# Reading a nanobody interface, one change at a time

The target is a DUF2924 domain-containing protein from Methylobacterium, or possibly one domain of it. Its binding site combines a strand, a short helical stretch and neighboring loops.

Target sequence: PSQGLTPRTQLVREHAGQVHSVTVLADGFAWQGRTFTSLSKVARAITGTRWNGPRFFGLRDKPAVSSGGGRS

Starting nanobody: QVQLVETGGGLVQAGGSLRLSCAASGNALSTYNMGWFRQAPGKQRELVAAILRNGTLIYADSVKGRFTISRDNTKGSVYLQMNSLKPEDTAVYYCAAGFRVEEIENVKYWGRGTQVTVSS

This is the structural model for those sequences.
């Protein structure tokens, strides 16, 4: 499910000189006419590498990846 | 302690355009997610657009394709370009800083708001 984003909300992120638009769906995410079950899968499709999807899109307010213990 | 000052609101005919500006003090643009919310009479305050610290843009369905959020880190300002305005866009528009996209009740700083009125 979305990270608190309402359906049909648009996320726009530039990566490697290309602008990517993602639409939040009730049960997933749409990018380039494809549907995905998570933002991490969208980020992987965009970059070709594994990402924490919410972090890739900047949805995390705190540096969760730098924490070794359950901080959010 | 961040102060947010909105300018650019006003009365405009349907189909017209307005550009809102939010001057933010301190290091707000580098520290916080920034955004525009709006509240029409009798309705809940809703997110219109956000520009996150990493540059990601977020648009509500009702405004995508018509509104563009941007920022100027040198001036410490965030902008909302509003095109193809409709009467349903009539609301008080608030600049906001320090929120999670999903938790608007946790906004750290609000501006005082600027009225946008779109006549038919």
């Amino acid at each position: 499910p979305s990270q608190g984003l309402t359906p049909r909300t648009q996320l726009v992120r530039e990566h490697a000189g290309q602008v990517h638009s993602v639409t939040v769906l009730a049960d997933g995410f749409a990018w380039q006419g494809r549907t995905f079950t998570s933002l991490s899968k969208v980020a992987r499709a965009i970059t070709g590498t594994r990402w924490n999807g919410p972090r890739f899109f900047g949805l995390r307010d705190k540096p969760a990846v730098s924490s070794g213990g359950g901080r959010s | 302690q961040v102060q947010l000052v909105e300018t650019g609101g006003g009365l405009v005919q349907a189909g017209g355009s307005l550009r809102l500006s939010c001057a933010a003090s301190g290091n707000a643009l580098s520290t916080y997610n920034m955004g525009w919310f709006r509240q029409a009479p009798g309705k809940q305050r809703e997110l219109v657009a956000a520009i996150l610290r990493n540059g990601t843009l977020i648009y509500a369905d009702s405004v995508k394709g018509r509104f563009t959020i941007s920022r100027d880190n040198t001036k410490g300002s965030v902008y909302l370009q509003m095109n193809s305005l409709k009467p349903e866009d009539t609301a008080v528009y608030y600049c906001a800083a320090g929120f999670r996209v999903e938790e608007i009740e946790n906004v750290k700083y609000w501006g005082r708001g600027t009225q946008v009125t779109v006549s038919s």

Numbering runs sequentially along each chain, without an antibody scheme. Every structure and change in binding here is computed, not measured. Each step is compared with the baseline, the best design so far.

## 1. N54S and I58T

In the binder's CDR2, N54 hydrogen-bonds to the backbone of target F56, and I58 packs on target L11. What happens with N54S and I58T?

Predicted binding gets much weaker, with no reliable pose. Serine may fall short of the bond, and threonine offers less nonpolar surface, but either could be responsible.

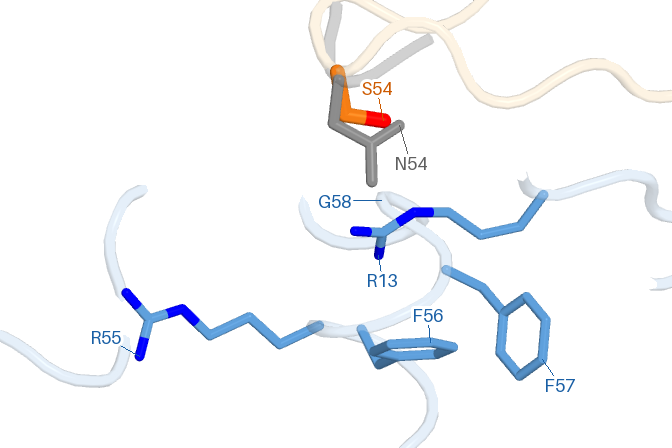
N54S near target F56 and F57, with the old side chain gray, the new one orange and target residues blue. Here and below, any dashes link polar atoms that lie close in one sampled model; the text counts only contacts that most of the models share.

## 2. R53K and N54W

Binder R53, in CDR2, grazes target D61, while N54 bonds to target F56. How do R53K and N54W affect affinity?

Predicted affinity drops sharply, and the docking becomes uncertain. Lysine keeps the charge, so bulky tryptophan is the likelier culprit, though neither is tested alone.

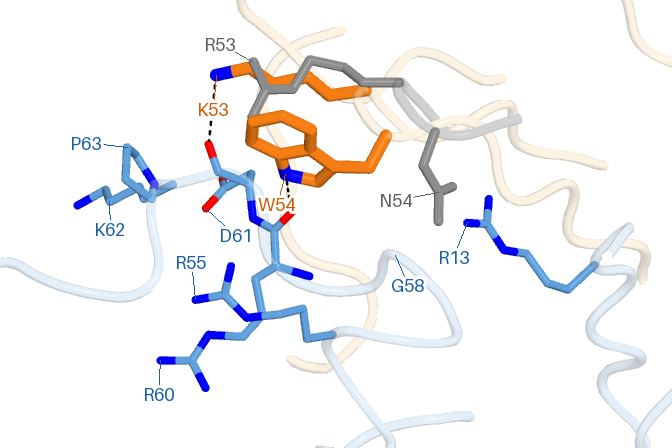
R53K and N54W near target R55, G58 and D61.

## 3. Y59T

Binder Y59, in CDR2, makes a backbone-to-backbone hydrogen bond with target Q10 and packs on target Q10 and V12. True or false: Y59T would boost affinity?

False; predicted affinity goes down. The backbone bond survives but the packing disappears, suggesting that the ring itself contributes.

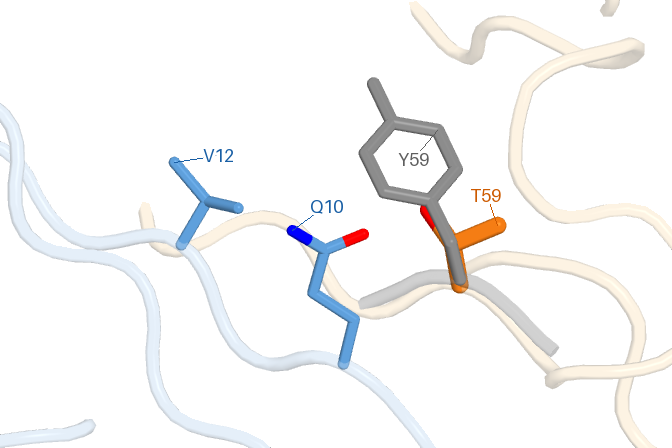
Y59T beside target Q10 and V12.

## 4. A28V

Binder A28, in CDR1, has no lasting contact with the target. What happens if we go with A28V?

Predicted binding is roughly unchanged, so we keep the baseline. Valine finds no steady partner either.

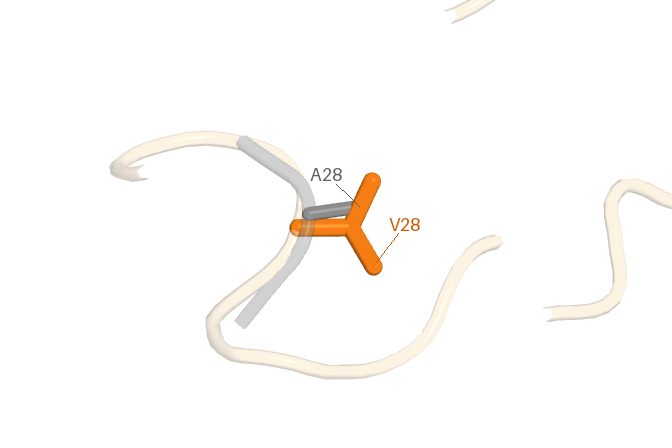
A28V, with no target residue close enough to draw.

## 5. L57Q

Binder L57, in CDR2, pairs its backbone with that of target V12. What does L57Q do to affinity?

There is no discernible predicted effect, and the baseline stays. Binder T56 gains packing on target R13, and glutamine keeps the backbone bond, which probably explains the tolerance.

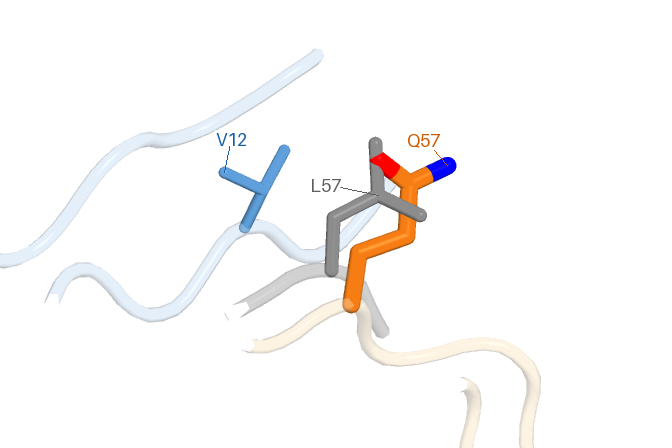
L57Q beside target V12.

## 6. I58S and Y59T

Binder I58 rests on target L11, and Y59 on target Q10 and V12. True or false: I58S with Y59T would strengthen binding?

False; predicted affinity plunges and no dependable pose emerges. Y59T alone costs less, so losing isoleucine's nonpolar bulk probably adds to the damage.

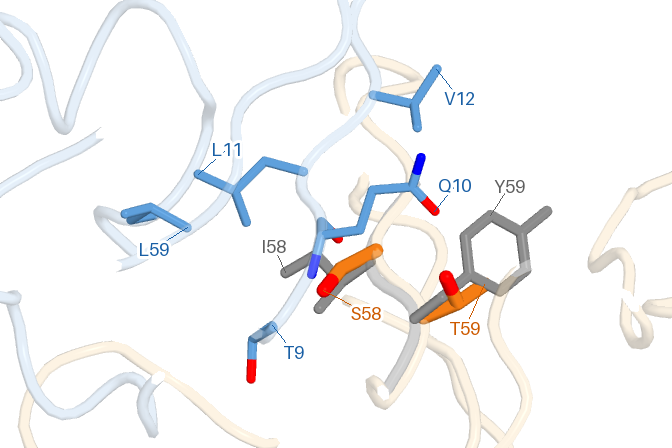
I58S and Y59T along target Q10, L11 and V12.

## 7. T56D and F99Y

Binder T56, in CDR2, packs on target F57 and hydrogen-bonds to its backbone. F99, in CDR3, has no steady partner. What happens with T56D and F99Y?

Predicted binding is far weaker, and the binder cannot be placed confidently. Aspartate may sit poorly against a phenylalanine, although F99Y could contribute.

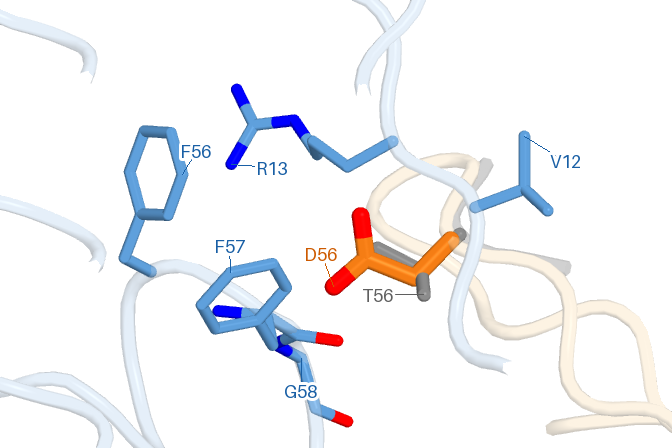
T56D near target R13, F56 and F57.

## 8. N54Y and I58L

Binder N54 bonds to target F56, and I58 touches target L11. How does affinity respond to N54Y and I58L?

Predicted affinity falls steeply, leaving no trustworthy pose. Tyrosine may be too large for asparagine's place, or leucine's different branching may spoil the fit.

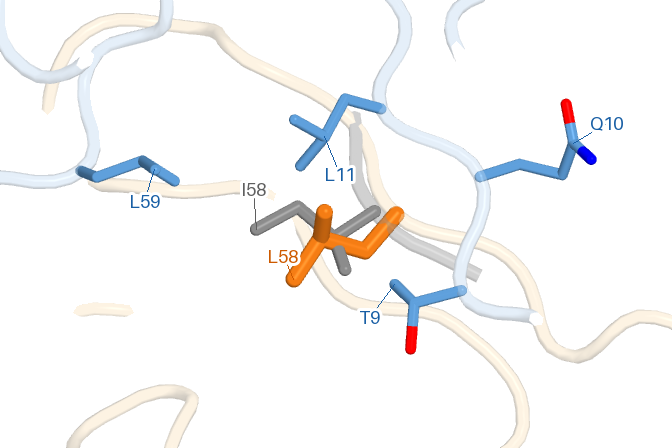
I58L near target L11 and L59.

## 9. T56K and Y59I

Binder T56 meets target F57, while Y59 covers target Q10 and V12. True or false: T56K with Y59I would raise affinity?

False; predicted affinity is far lower, without a settled pose. Both side chains normally pack on the target, so either swap could be disruptive.

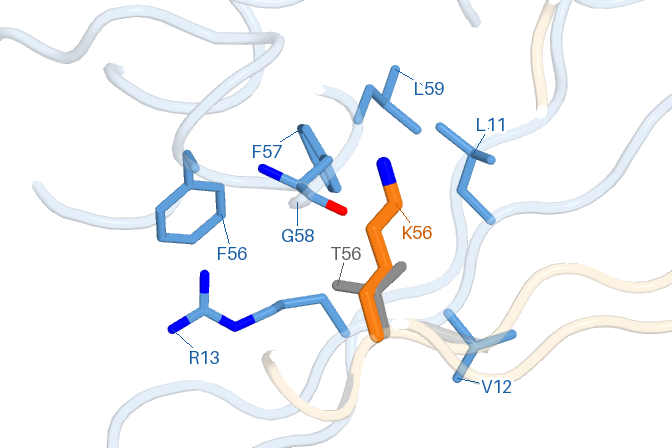
T56K near target R13 and F57.

## 10. Y59H

Binder Y59 lays its ring against target Q10 and V12. What happens with Y59H?

Predicted binding gets weaker. Histidine retains the backbone bond to target Q10 but loses the packing, so a smaller, more polar ring seems insufficient.

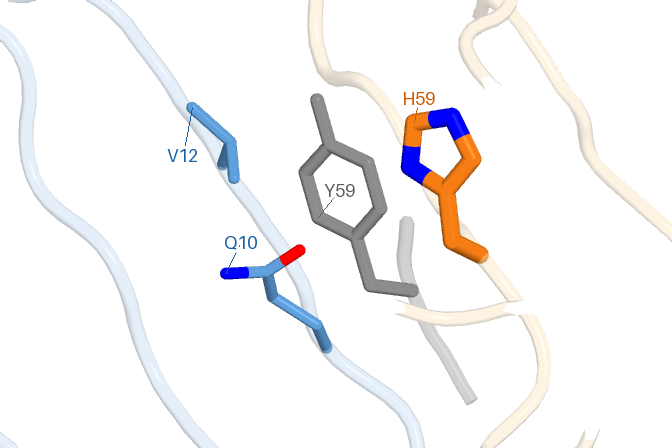
Y59H beside target Q10 and V12.

## 11. Y59R

Starting again from binder Y59, packed on target Q10 and V12, how does Y59R affect affinity?

Predicted affinity decreases. As with threonine and histidine, only the backbone bond remains. Length apparently cannot replace tyrosine's broad, flat surface.

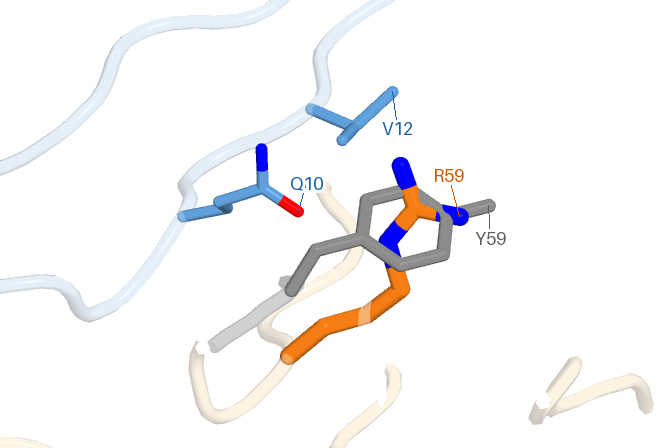
Y59R beside target Q10 and V12.

## 12. G55N

Binder G55, in CDR2, only brushes target V12. True or false: G55N would boost affinity?

False; predicted affinity stays level, and the baseline stands. Asparagine makes the same faint contact, and may fit because it often tolerates backbone angles that glycine favors.

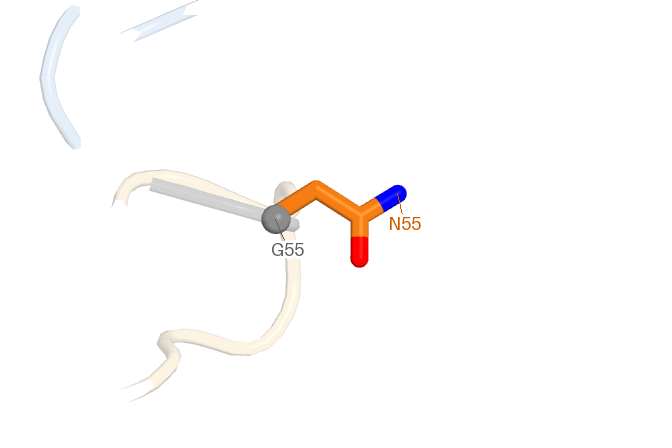
G55N, with no target residue drawn.

## 13. T56K

Binder T56 both bonds to and packs on target F57. What happens with T56K alone?

Predicted binding weakens drastically, with no credible pose. This swap could therefore account for step 9 by itself. A long, charged side chain probably cannot reproduce threonine's compact fit.

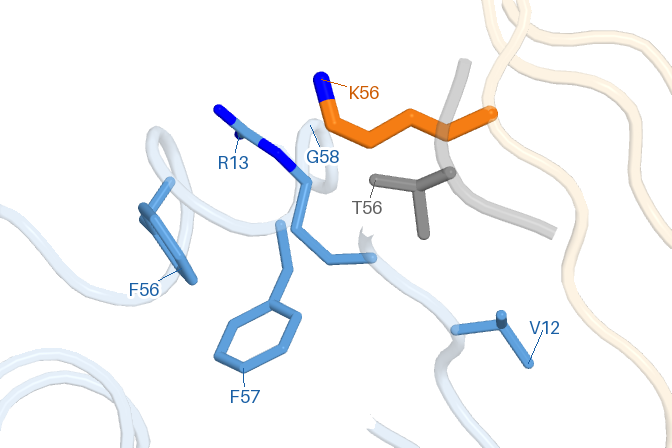
T56K near target R13, F57 and G58.

## 14. T56D and L57V

Binder T56 sits on target F57, and L57 pairs with target V12. What do T56D and L57V do to affinity?

Predicted affinity drops heavily, and the pose is again unresolved. T56D, shared with step 7, is the natural suspect, though it is never isolated.

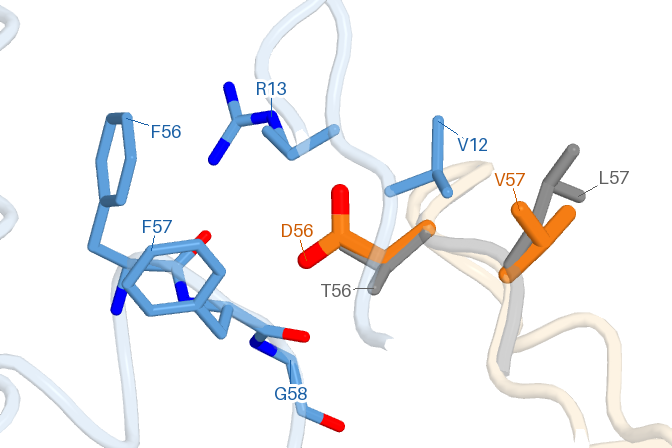
T56D and L57V near target V12 and F57.

## 15. L52M and F99I

Binder L52, in CDR2, packs on target G58 and L59, while F99 lacks a steady contact. True or false: L52M with F99I would raise affinity?

True, predicted affinity goes up, and this becomes the baseline. Methionine keeps leucine's partners, and isoleucine grazes target D61. In CDR3, binder E102 gains packing on target L5 as V101 loses it. These small shifts neither explain the gain nor single out one swap.

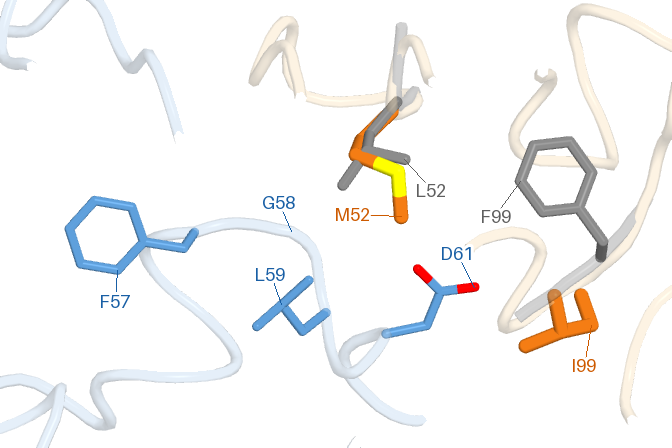
L52M and F99I near target G58, L59 and D61.

## 16. M52N and L57K

Binder M52 packs on target G58 and L59, and L57 pairs with target V12. What happens with M52N and L57K?

Predicted binding gets much weaker. Lysine keeps the backbone pairing. Asparagine hydrogen-bonds to the backbone of target F57 and G58 and still packs on G58, but loses target L59. New polar bonds may not repay the lost nonpolar contact, though lysine's charge could also hurt.

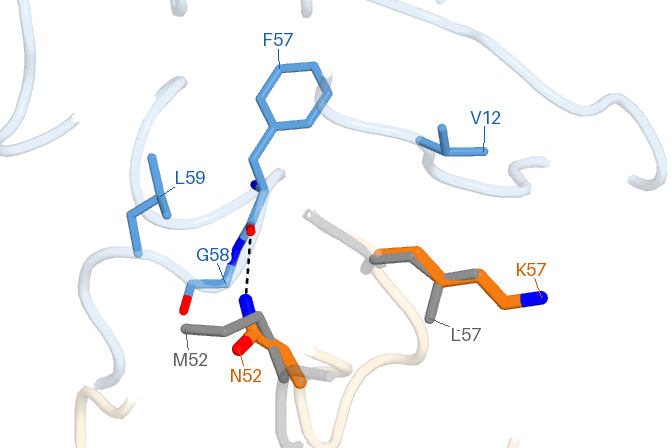
M52N and L57K near target V12, F57, G58 and L59.

## 17. E102W

Binder E102, in CDR3, packs on target L5. How does E102W affect affinity?

Predicted affinity increases, giving a new baseline. Tryptophan packs on target L5 and L59 and hydrogen-bonds to the backbone of target Q3. Binder R100 also bonds to that backbone and no longer sits near the like-charged target R60, while binder I99 packs on target D61. A large ring probably suits the two leucines better than a carboxylate does.

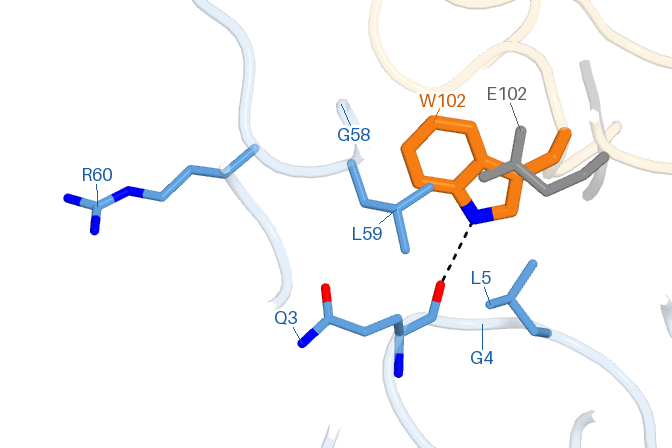
E102W among target Q3, L5 and L59.

## 18. A28V and M52L

Binder A28 has no steady partner, and M52 now packs only on target G58. True or false: A28V with M52L would boost affinity?

False; predicted affinity stays level, so neither is kept. Leucine holds the same contact, valine makes no lasting one, and binder I58 gains packing on target L5. Either nonpolar residue seems to serve at 52.

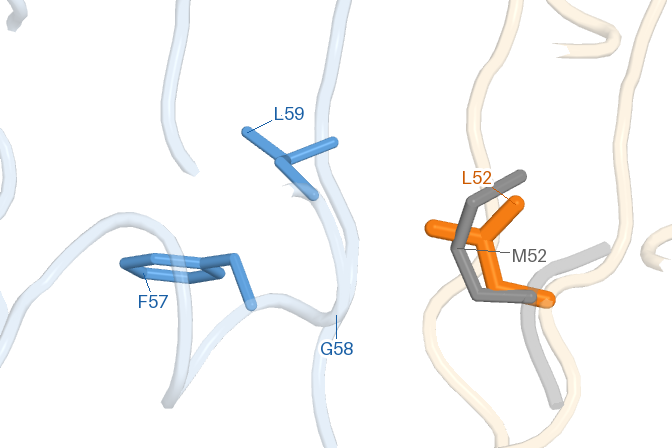
M52L near target F57, G58 and L59.

## 19. A28V

Binder A28 still makes no steady contact. What happens with A28V alone on this baseline?

Predicted binding hardly changes, and the baseline stays. Binder I58 again touches target L5, but valine has no steady partner. This suggests that M52L is itself about neutral in step 18.

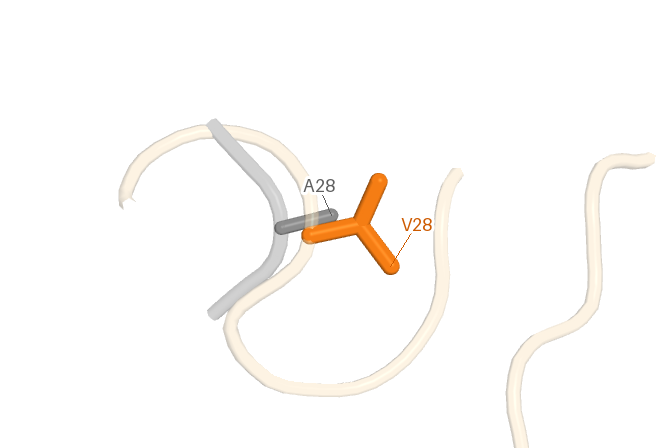
A28V, with no target residue near enough to show.

## What this target wants

The best design comes from step 17. It carries L52M, F99I and E102W, and is predicted to bind far better than the start, with a confidently modelled interface.

Final nanobody: QVQLVETGGGLVQAGGSLRLSCAASGNALSTYNMGWFRQAPGKQRELVAAIMRNGTLIYADSVKGRFTISRDNTKGSVYLQMNSLKPEDTAVYYCAAGIRVWEIENVKYWGRGTQVTVSS

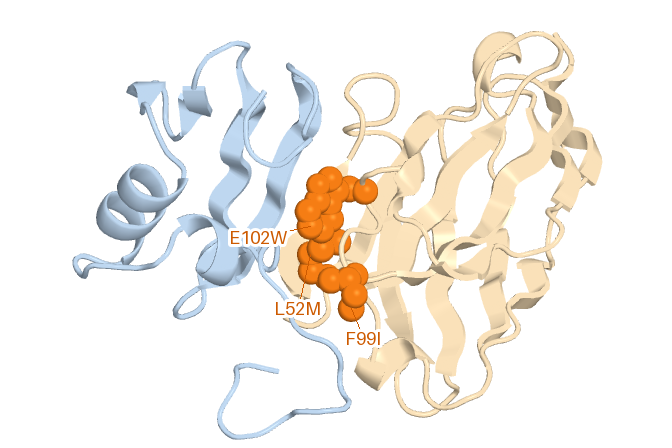
The final complex, with the target pale blue, the binder pale orange and the changed side chains as orange spheres.

The predictions favor an intact CDR2 running along the target's strand. Binder positions 57 and 59 supply backbone bonds to target V12 and Q10. Position 57 tolerates glutamine, whereas 59 prefers tyrosine for its packing. Compact T56 suits target F57. N54, bonded to target F56, and I58, against target L11, also look worth keeping, although they are only changed alongside other residues.

Around that core, the models favor methionine or leucine at 52 against target G58, and tryptophan at 102 across target L5 and L59. The final model also has binder R53 salt-bridged to target D61, which I99 packs against. In the binder's framework, D61 forms a salt bridge with target R8 and K64 packs on target Q10, though neither is tested.

The predictions argue against charge at 56 and against threonine, histidine or arginine at 59, and more tentatively against bulky rings at 54 and polar residues at 52 or 58. The swaps tried at 28 and 55 offer no predicted gain.